# A nanobody against a bacterial plasmid stabilization protein

The surface that this nanobody covers on its target, a bacterial plasmid stabilization system protein, is made of helices and an adjoining N-terminal strand. Leucine and isoleucine side chains form a nonpolar patch there, bordered by glutamate, lysine and arginine.

Target sequence: MRLTITSHAEKQIKKLPKSIQIIITSKIRNLINSSFEDLEKLSGYKNYYKARTGTYRIIFVKFTNEVEIILVAHRKEVYNLLARL

Starting nanobody: EVQLVESGGGVVQPGRSLRLSCAASGFFLVFHTLHWVRQAPGKGLEWIGNIDFEGHTNYNPSLKSLVTISRDDSTNTLYLQMNSLRAEDTAIYYCAREQRIGGIPYLAYWGKGTLVTVSS

In silico complex, binder last:
Amino acid sequence: MRLTITSHAEKQIKKLPKSIQIIITSKIRNLINSSFEDLEKLSGYKNYYKARTGTYRIIFVKFTNEVEIILVAHRKEVYNLLARL
Amino acid sequence: EVQLVESGGGVVQPGRSLRLSCAASGFFLVFHTLHWVRQAPGKGLEWIGNIDFEGHTNYNPSLKSLVTISRDDSTNTLYLQMNSLRAEDTAIYYCAREQRIGGIPYLAYWGKGTLVTVSS
């Protein structure tokens, strides 16, 4: 399994408080090991998934052998940011 | 800004052990593959090993019994433990971050290195 993260997503995490950074990085590692059936699909976006942790959302693409972290954003901002991709 | 800063080098007697540190800033170690590389005086670069995002390590077979790579995600710090040091281990030690471009890995970001001198 391969993990990549966009530069944008990594910068988004870096701006957050340290305690939140720890929670989000832990959540991302757990997503790598999740089966497809346990993941929340992102409606209207093929192969995109959403994970929730507190008020934050992690948007990622998952294929059989690869996970790419696309966005990490507050729930109020996430769909606006997605529309701009 | 991506930065890597090695530390822990110095003069050490043969047979001793030494642990080097690599402090990372501007990125999270847990999302990347990190490498240790060394360069002895007048020699080319020698790859020591790496650690991937899952924590799996790979080592240069000639060094495998002498080195251990680890990391501390809470401090964003990479480590190189070296044991039974010999004069031929005298080198500048670098940490480097892998970058993939078109699926091909390159060592794109390097620290400035830390000098280890093994001498009586």

All structures and effects described here come from computation, and none from experiment. Residues are numbered sequentially along each chain, not by an antibody scheme.

At the start, binder F28 in CDR1 lies against target E10, I13, K14 and Q21, while binder F31 covers target L3, I5, I13, T25 and I28. In CDR2, F53 meets target M1, R2, L3 and I32. Each design is made from the running best, initially this nanobody.

## H32Y and F53W

Grafting H32Y and F53W onto the running best is predicted to loosen its grip on the target. Binder H32 donates or shares a hydrogen bond with target E10, and F53 sits between the strand and target I32. Both replacements are larger, and tyrosine may misplace the hydrogen bond, but no reliable pose emerges to show which does the harm. Neither is kept.

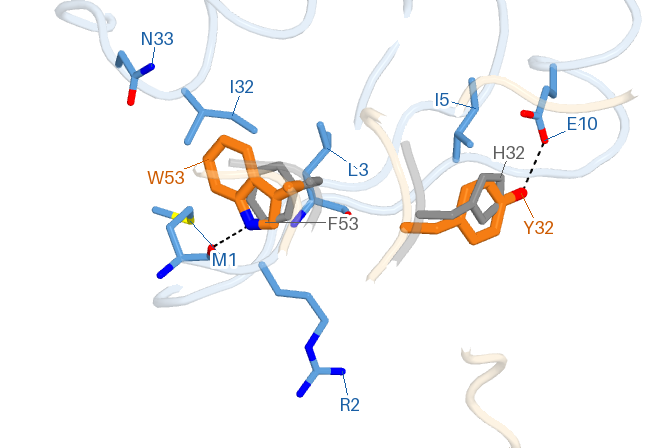
F53W and H32Y, with old side chains in gray, new ones in orange and target residues, including L3, E10 and I32, in blue. Dashes in these pictures mark polar contacts in a single prediction; the discussion ignores those that don't recur across predictions.

## F28M and F53W

In this binder, F28M with F53W does not appreciably alter predicted binding. Binder M28 keeps the backbone hydrogen bond to target E10 and the packing against I13 and K14, but loses Q21. Binder W53 hydrogen-bonds to the backbone of target M1 and rests on L3, R29 and I32. Tryptophan can evidently fit, which casts suspicion on H32Y in the previous design. The starting nanobody stays.

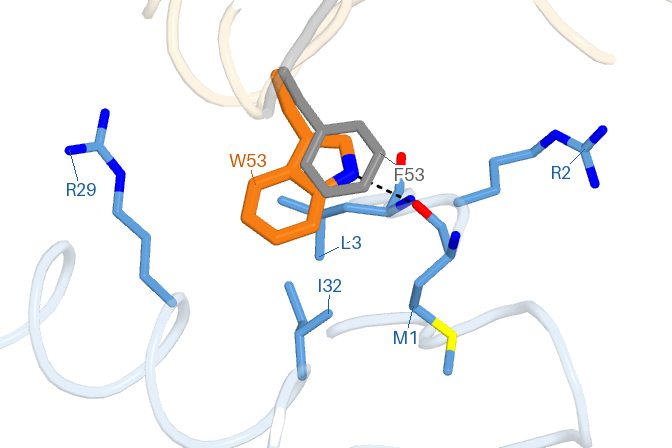
F53W beside target M1, R2, L3, R29 and I32.

## V30N and F53V

For V30N with F53V, computed binding to the target is lower. Binder V30 originally leans on target R29, and the F53 ring reaches both L3 and I32. The variant cannot be placed with confidence, though valine is plausibly too short to replace that ring. Both substitutions are dropped.

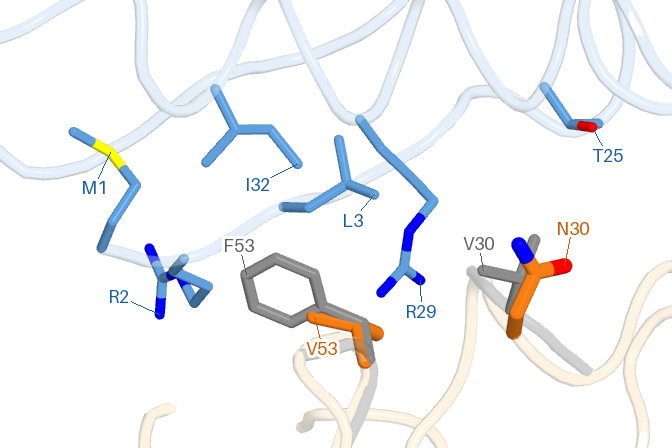
F53V and V30N laid onto the earlier pose, near target L3, T25, R29 and I32.

## F27D and F28H

The model suggests that F27D with F28H leaves affinity lower than before. Binder F27 only grazes target E10, whereas F28 lies along the helix at I13 and K14. Aspartate may be repelled by E10, and histidine offers a more polar face to I13, but the new pose is uncertain. The pair is discarded.

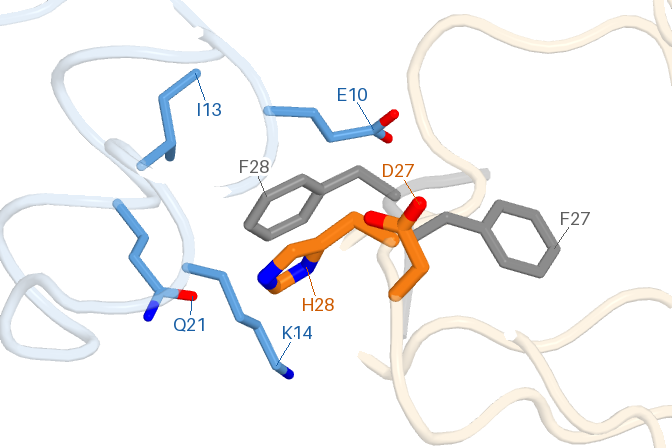
F28H and F27D laid onto the earlier pose, with target E10, I13, K14 and Q21.

## R100N and I104R

Grafting R100N and I104R onto the running best leaves its modelled grip about the same. In CDR3, asparagine removes a positive charge near target R2 but makes no lasting contact, and binder position 104 has none with either side chain. Relieving the apparent repulsion brings no net benefit in this pairing, so the running best stands.

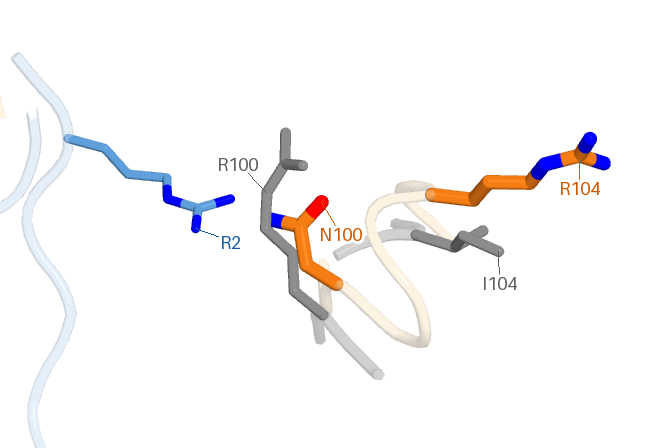
R100N and I104R with target R2.

## F28L and H56N

In this binder, F28L with H56N boosts predicted binding. Binder L28 gives up target Q21 but retains the backbone bond to E10 and the packing on E10, I13 and K14. Binder position 56 has no stable contact before or after.

Elsewhere, binder V30 moves from target R29 to T25, and binder F53 trades M1 and R2 for I28 and R29. The ring may be better seated against this helix, although neither substitution can be credited alone. Both enter the running best.

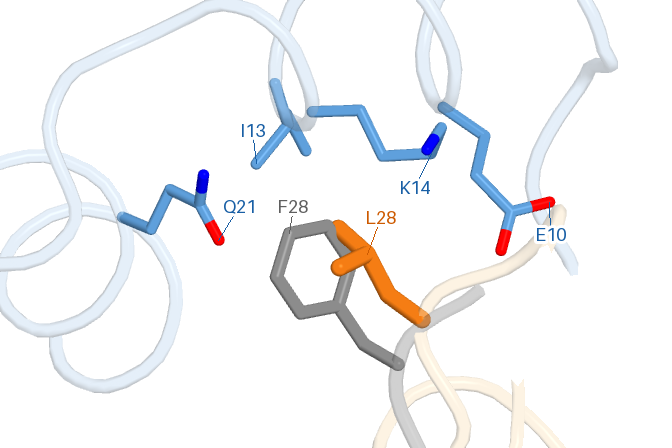
F28L against target E10, I13, K14 and Q21.

## L28F and E54Q

For L28F with E54Q, computed binding is steady. Binder F28 regains target Q21, binder F53 returns toward M1 and R2, and binder Q54 only brushes target M1 and I32, where E54 packed against I32. Since the shift of F53 reverses without clear cost, it is a doubtful explanation for the preceding gain. The running best keeps L28 and E54.

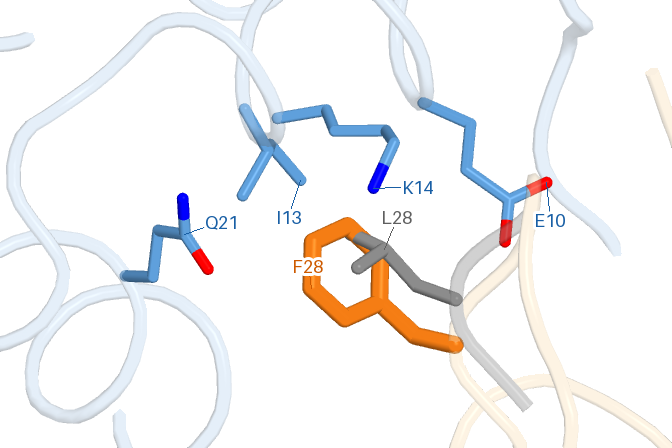
L28F against target E10, I13, K14 and Q21.

## V30E and F53V

The model suggests that V30E with F53V leaves affinity far lower than before. Binder V30 touches target T25, while F53 covers L3, T25, I28, R29 and I32 and makes a backbone hydrogen bond to R29. No dependable pose remains. Valine probably leaves much of this patch bare, and glutamate may add the cost of burying a charge. Neither is retained.

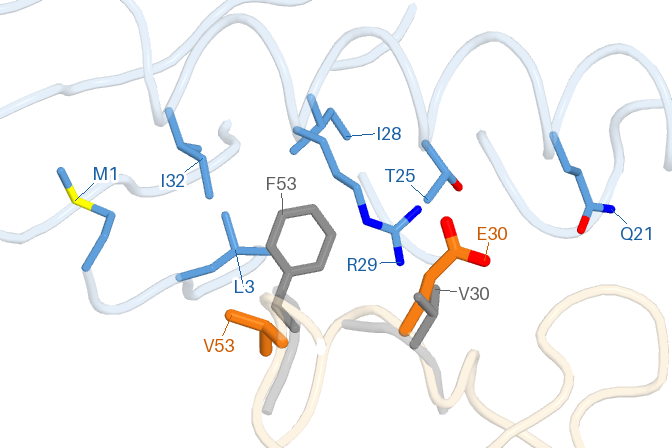
F53V and V30E laid onto the earlier pose, near target L3, T25, I28, R29 and I32.

## F27G and L34M

Grafting F27G and L34M onto the running best improves its predicted grip. Binder position 27 still only skims target E10 and K14, and position 34 makes no steady contact. The new feature is a salt bridge from binder R97 in CDR3 to target E10. Removing the ring, or repacking around methionine, may let the loops settle so that these charges meet. Both substitutions are carried forward.

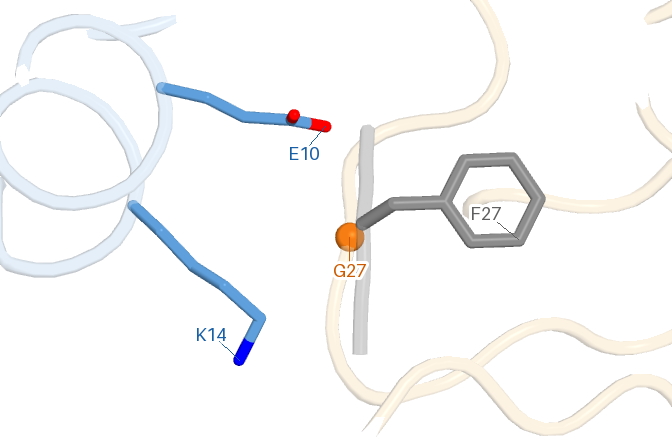
F27G near target E10 and K14.

## G55E and I104R

In this binder, G55E with I104R is predicted to boost binding. Neither position holds a contact with the target before or after, so the contacts do not explain the gain. I104R has already appeared in a neutral design, but with another partner and background, which leaves the credit unassigned. This becomes the running best.

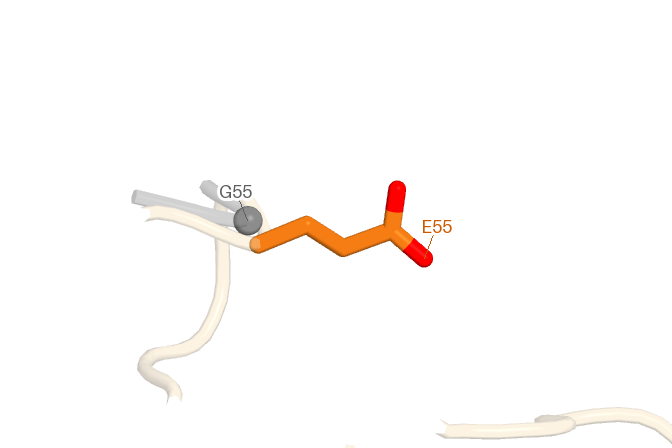
G55E, with no target residue close enough to be drawn.

## G27N and H32R

For G27N with H32R, modelled binding is far lower. The nanobody adopts a different pose, without the hydrogen bond from binder position 32 to target E10. Binder R32 instead meets target T6 and pairs with E68, while binder N27 touches target L85. A new salt bridge apparently does not repay the loss of the original arrangement, and the design is set aside.

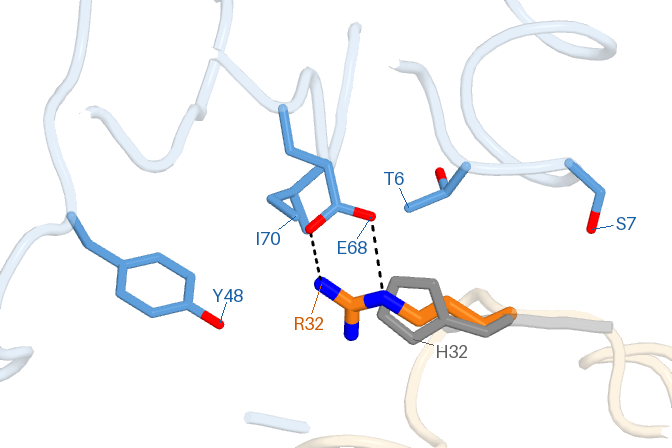
H32R with the old binder laid onto the new pose, near target T6, S7, Y48, E68 and I70.

## L28D and R100K

The model suggests that L28D with R100K leaves affinity much reduced. Binder L28 lies on target I13 and K14, and binder R100 against target R2; the variant has no trustworthy pose. Lysine preserves the charge at 100, so the likelier cause is a carboxylate set against nonpolar I13. Neither change is adopted.

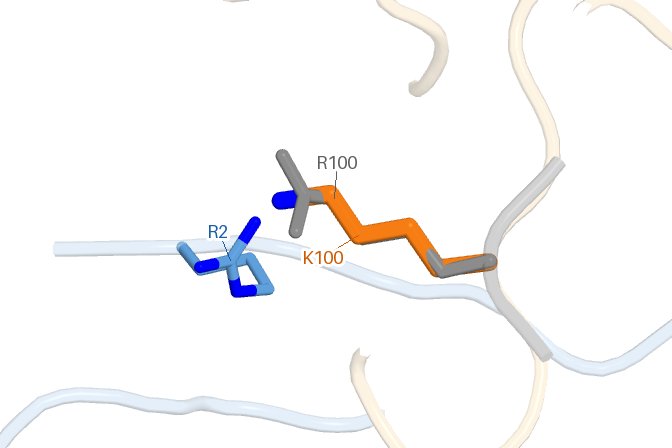
R100K laid onto the earlier pose, beside target R2.

## G27K and L28F

Grafting G27K and L28F onto the running best greatly loosens its predicted grip. Binder G27 lies at the fringe of target E10 and K14, next to the packing made by L28, and the new complex is unresolved. Phenylalanine at 28 is tolerated in earlier designs, so lysine may be crowding the loop or repelling K14, though the background has also changed. The running best is unaltered.

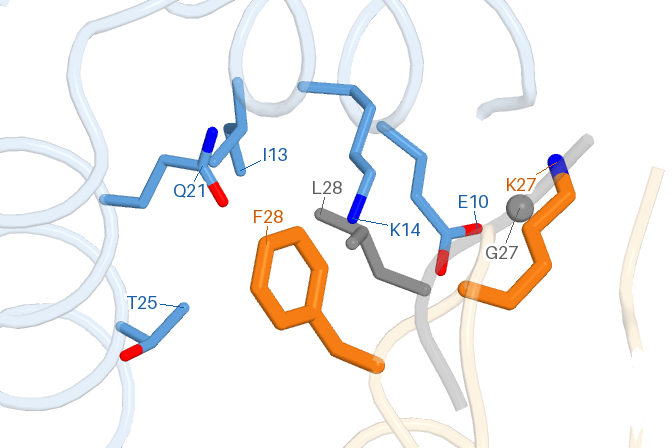
L28F and G27K near target E10, I13, K14, Q21 and T25.

## G26V and F53N

In this binder, G26V with F53N sharply reduces computed binding. Binder G26 scarcely reaches target K14, whereas F53 fills the patch around L3, I28 and I32. No convincing pose is found. Small, polar asparagine is presumably a poor match for those aliphatic side chains, and valine may also strain CDR1. Both are dropped.

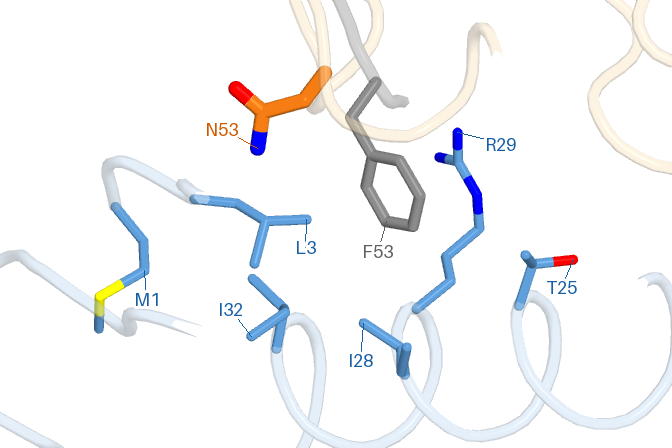
F53N among target M1, L3, T25, I28, R29 and I32.

## F53Y and R100W

For F53Y with R100W, expected binding is far lower. Tyrosine adds a hydroxyl to the ring covering target L3, I28 and I32, and tryptophan puts a bulky ring where arginine meets target R2. Either could be disruptive, and the variant's placement is too uncertain to distinguish them. Neither is kept.

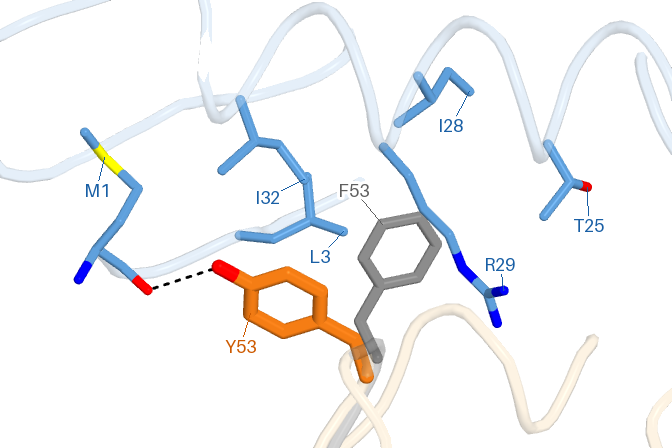
F53Y among target M1, L3, T25, I28, R29 and I32.

## L28M and R100N

The model suggests that L28M with R100N leaves affinity lower than before. Binder M28 preserves the contacts with target E10, I13 and K14 and adds Q21, while binder N100 loses most of arginine's packing on target R2. That packing may outweigh the like charges, which would fit the neutral result with R100N when there was none to lose. Methionine could also be responsible. The running best stands.

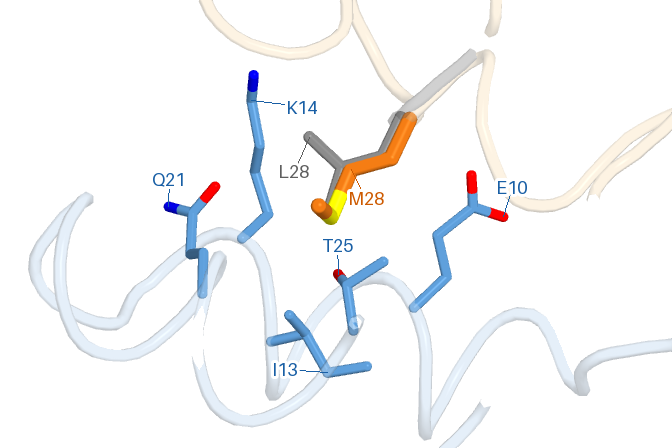
L28M near target E10, I13, K14, Q21 and T25.

## V30G and F53Y

Grafting V30G and F53Y onto the running best is predicted to loosen its grip severely. Binder V30 now only brushes target T25 and R29, while F53 remains seated on L3, I28 and I32. The variant yields no reliable pose. A second large loss with tyrosine suggests that its hydroxyl is unwelcome, although glycine may also slacken CDR1. The pair is discarded.

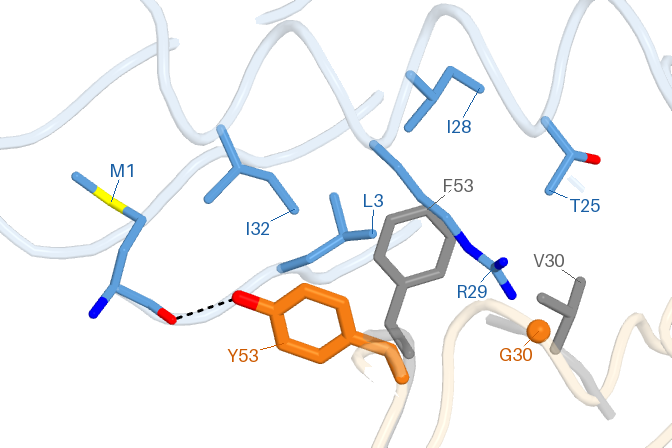
F53Y and V30G near target L3, T25, I28, R29 and I32.

## The resulting nanobody

The best design overall carries F27G, F28L, L34M, G55E, H56N and I104R. It is predicted to bind far better than the starting nanobody, with moderate confidence in the modelled interface.

Final sequence: EVQLVESGGGVVQPGRSLRLSCAASGGLLVFHTMHWVRQAPGKGLEWIGNIDFEENTNYNPSLKSLVTISRDDSTNTLYLQMNSLRAEDTAIYYCAREQRIGGRPYLAYWGKGTLVTVSS

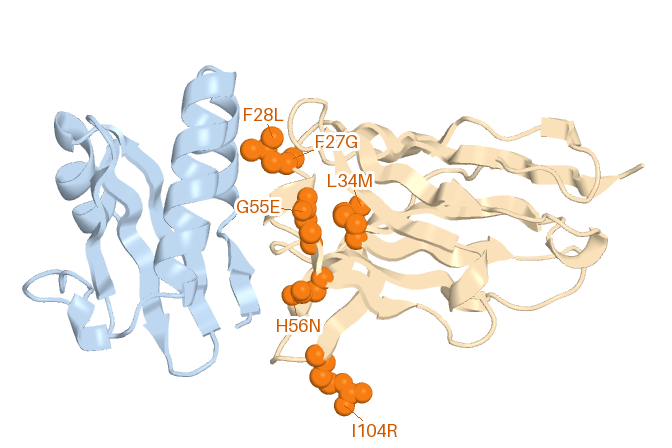
The final complex, with the target in pale blue, the binder in pale orange and side chains that differ from the start as orange spheres.

## What this target wants from a binder

The predictions favor a nonpolar core: binder F53 over target L3, I28 and I32, and a hydrophobic residue such as leucine at 28 against I13 and K14. Binder F31, never varied, completes the core on target I5, I13 and I28.

Around it, they favor polar partners for target E10, supplied by binder H32, R97 and the backbone of L28, with glycine nearby at 27. The binder's framework adds a salt bridge from D73 to target R29 and a backbone hydrogen bond from S74 to target K18. Binder R100 is acceptable against target R2 despite their like charges.

The predictions disfavor small or polar residues at binder position 53, including tyrosine, as well as polar residues at 28, charges at 27 and larger replacements for H32. Because every substitution comes paired with another, these preferences remain inferences.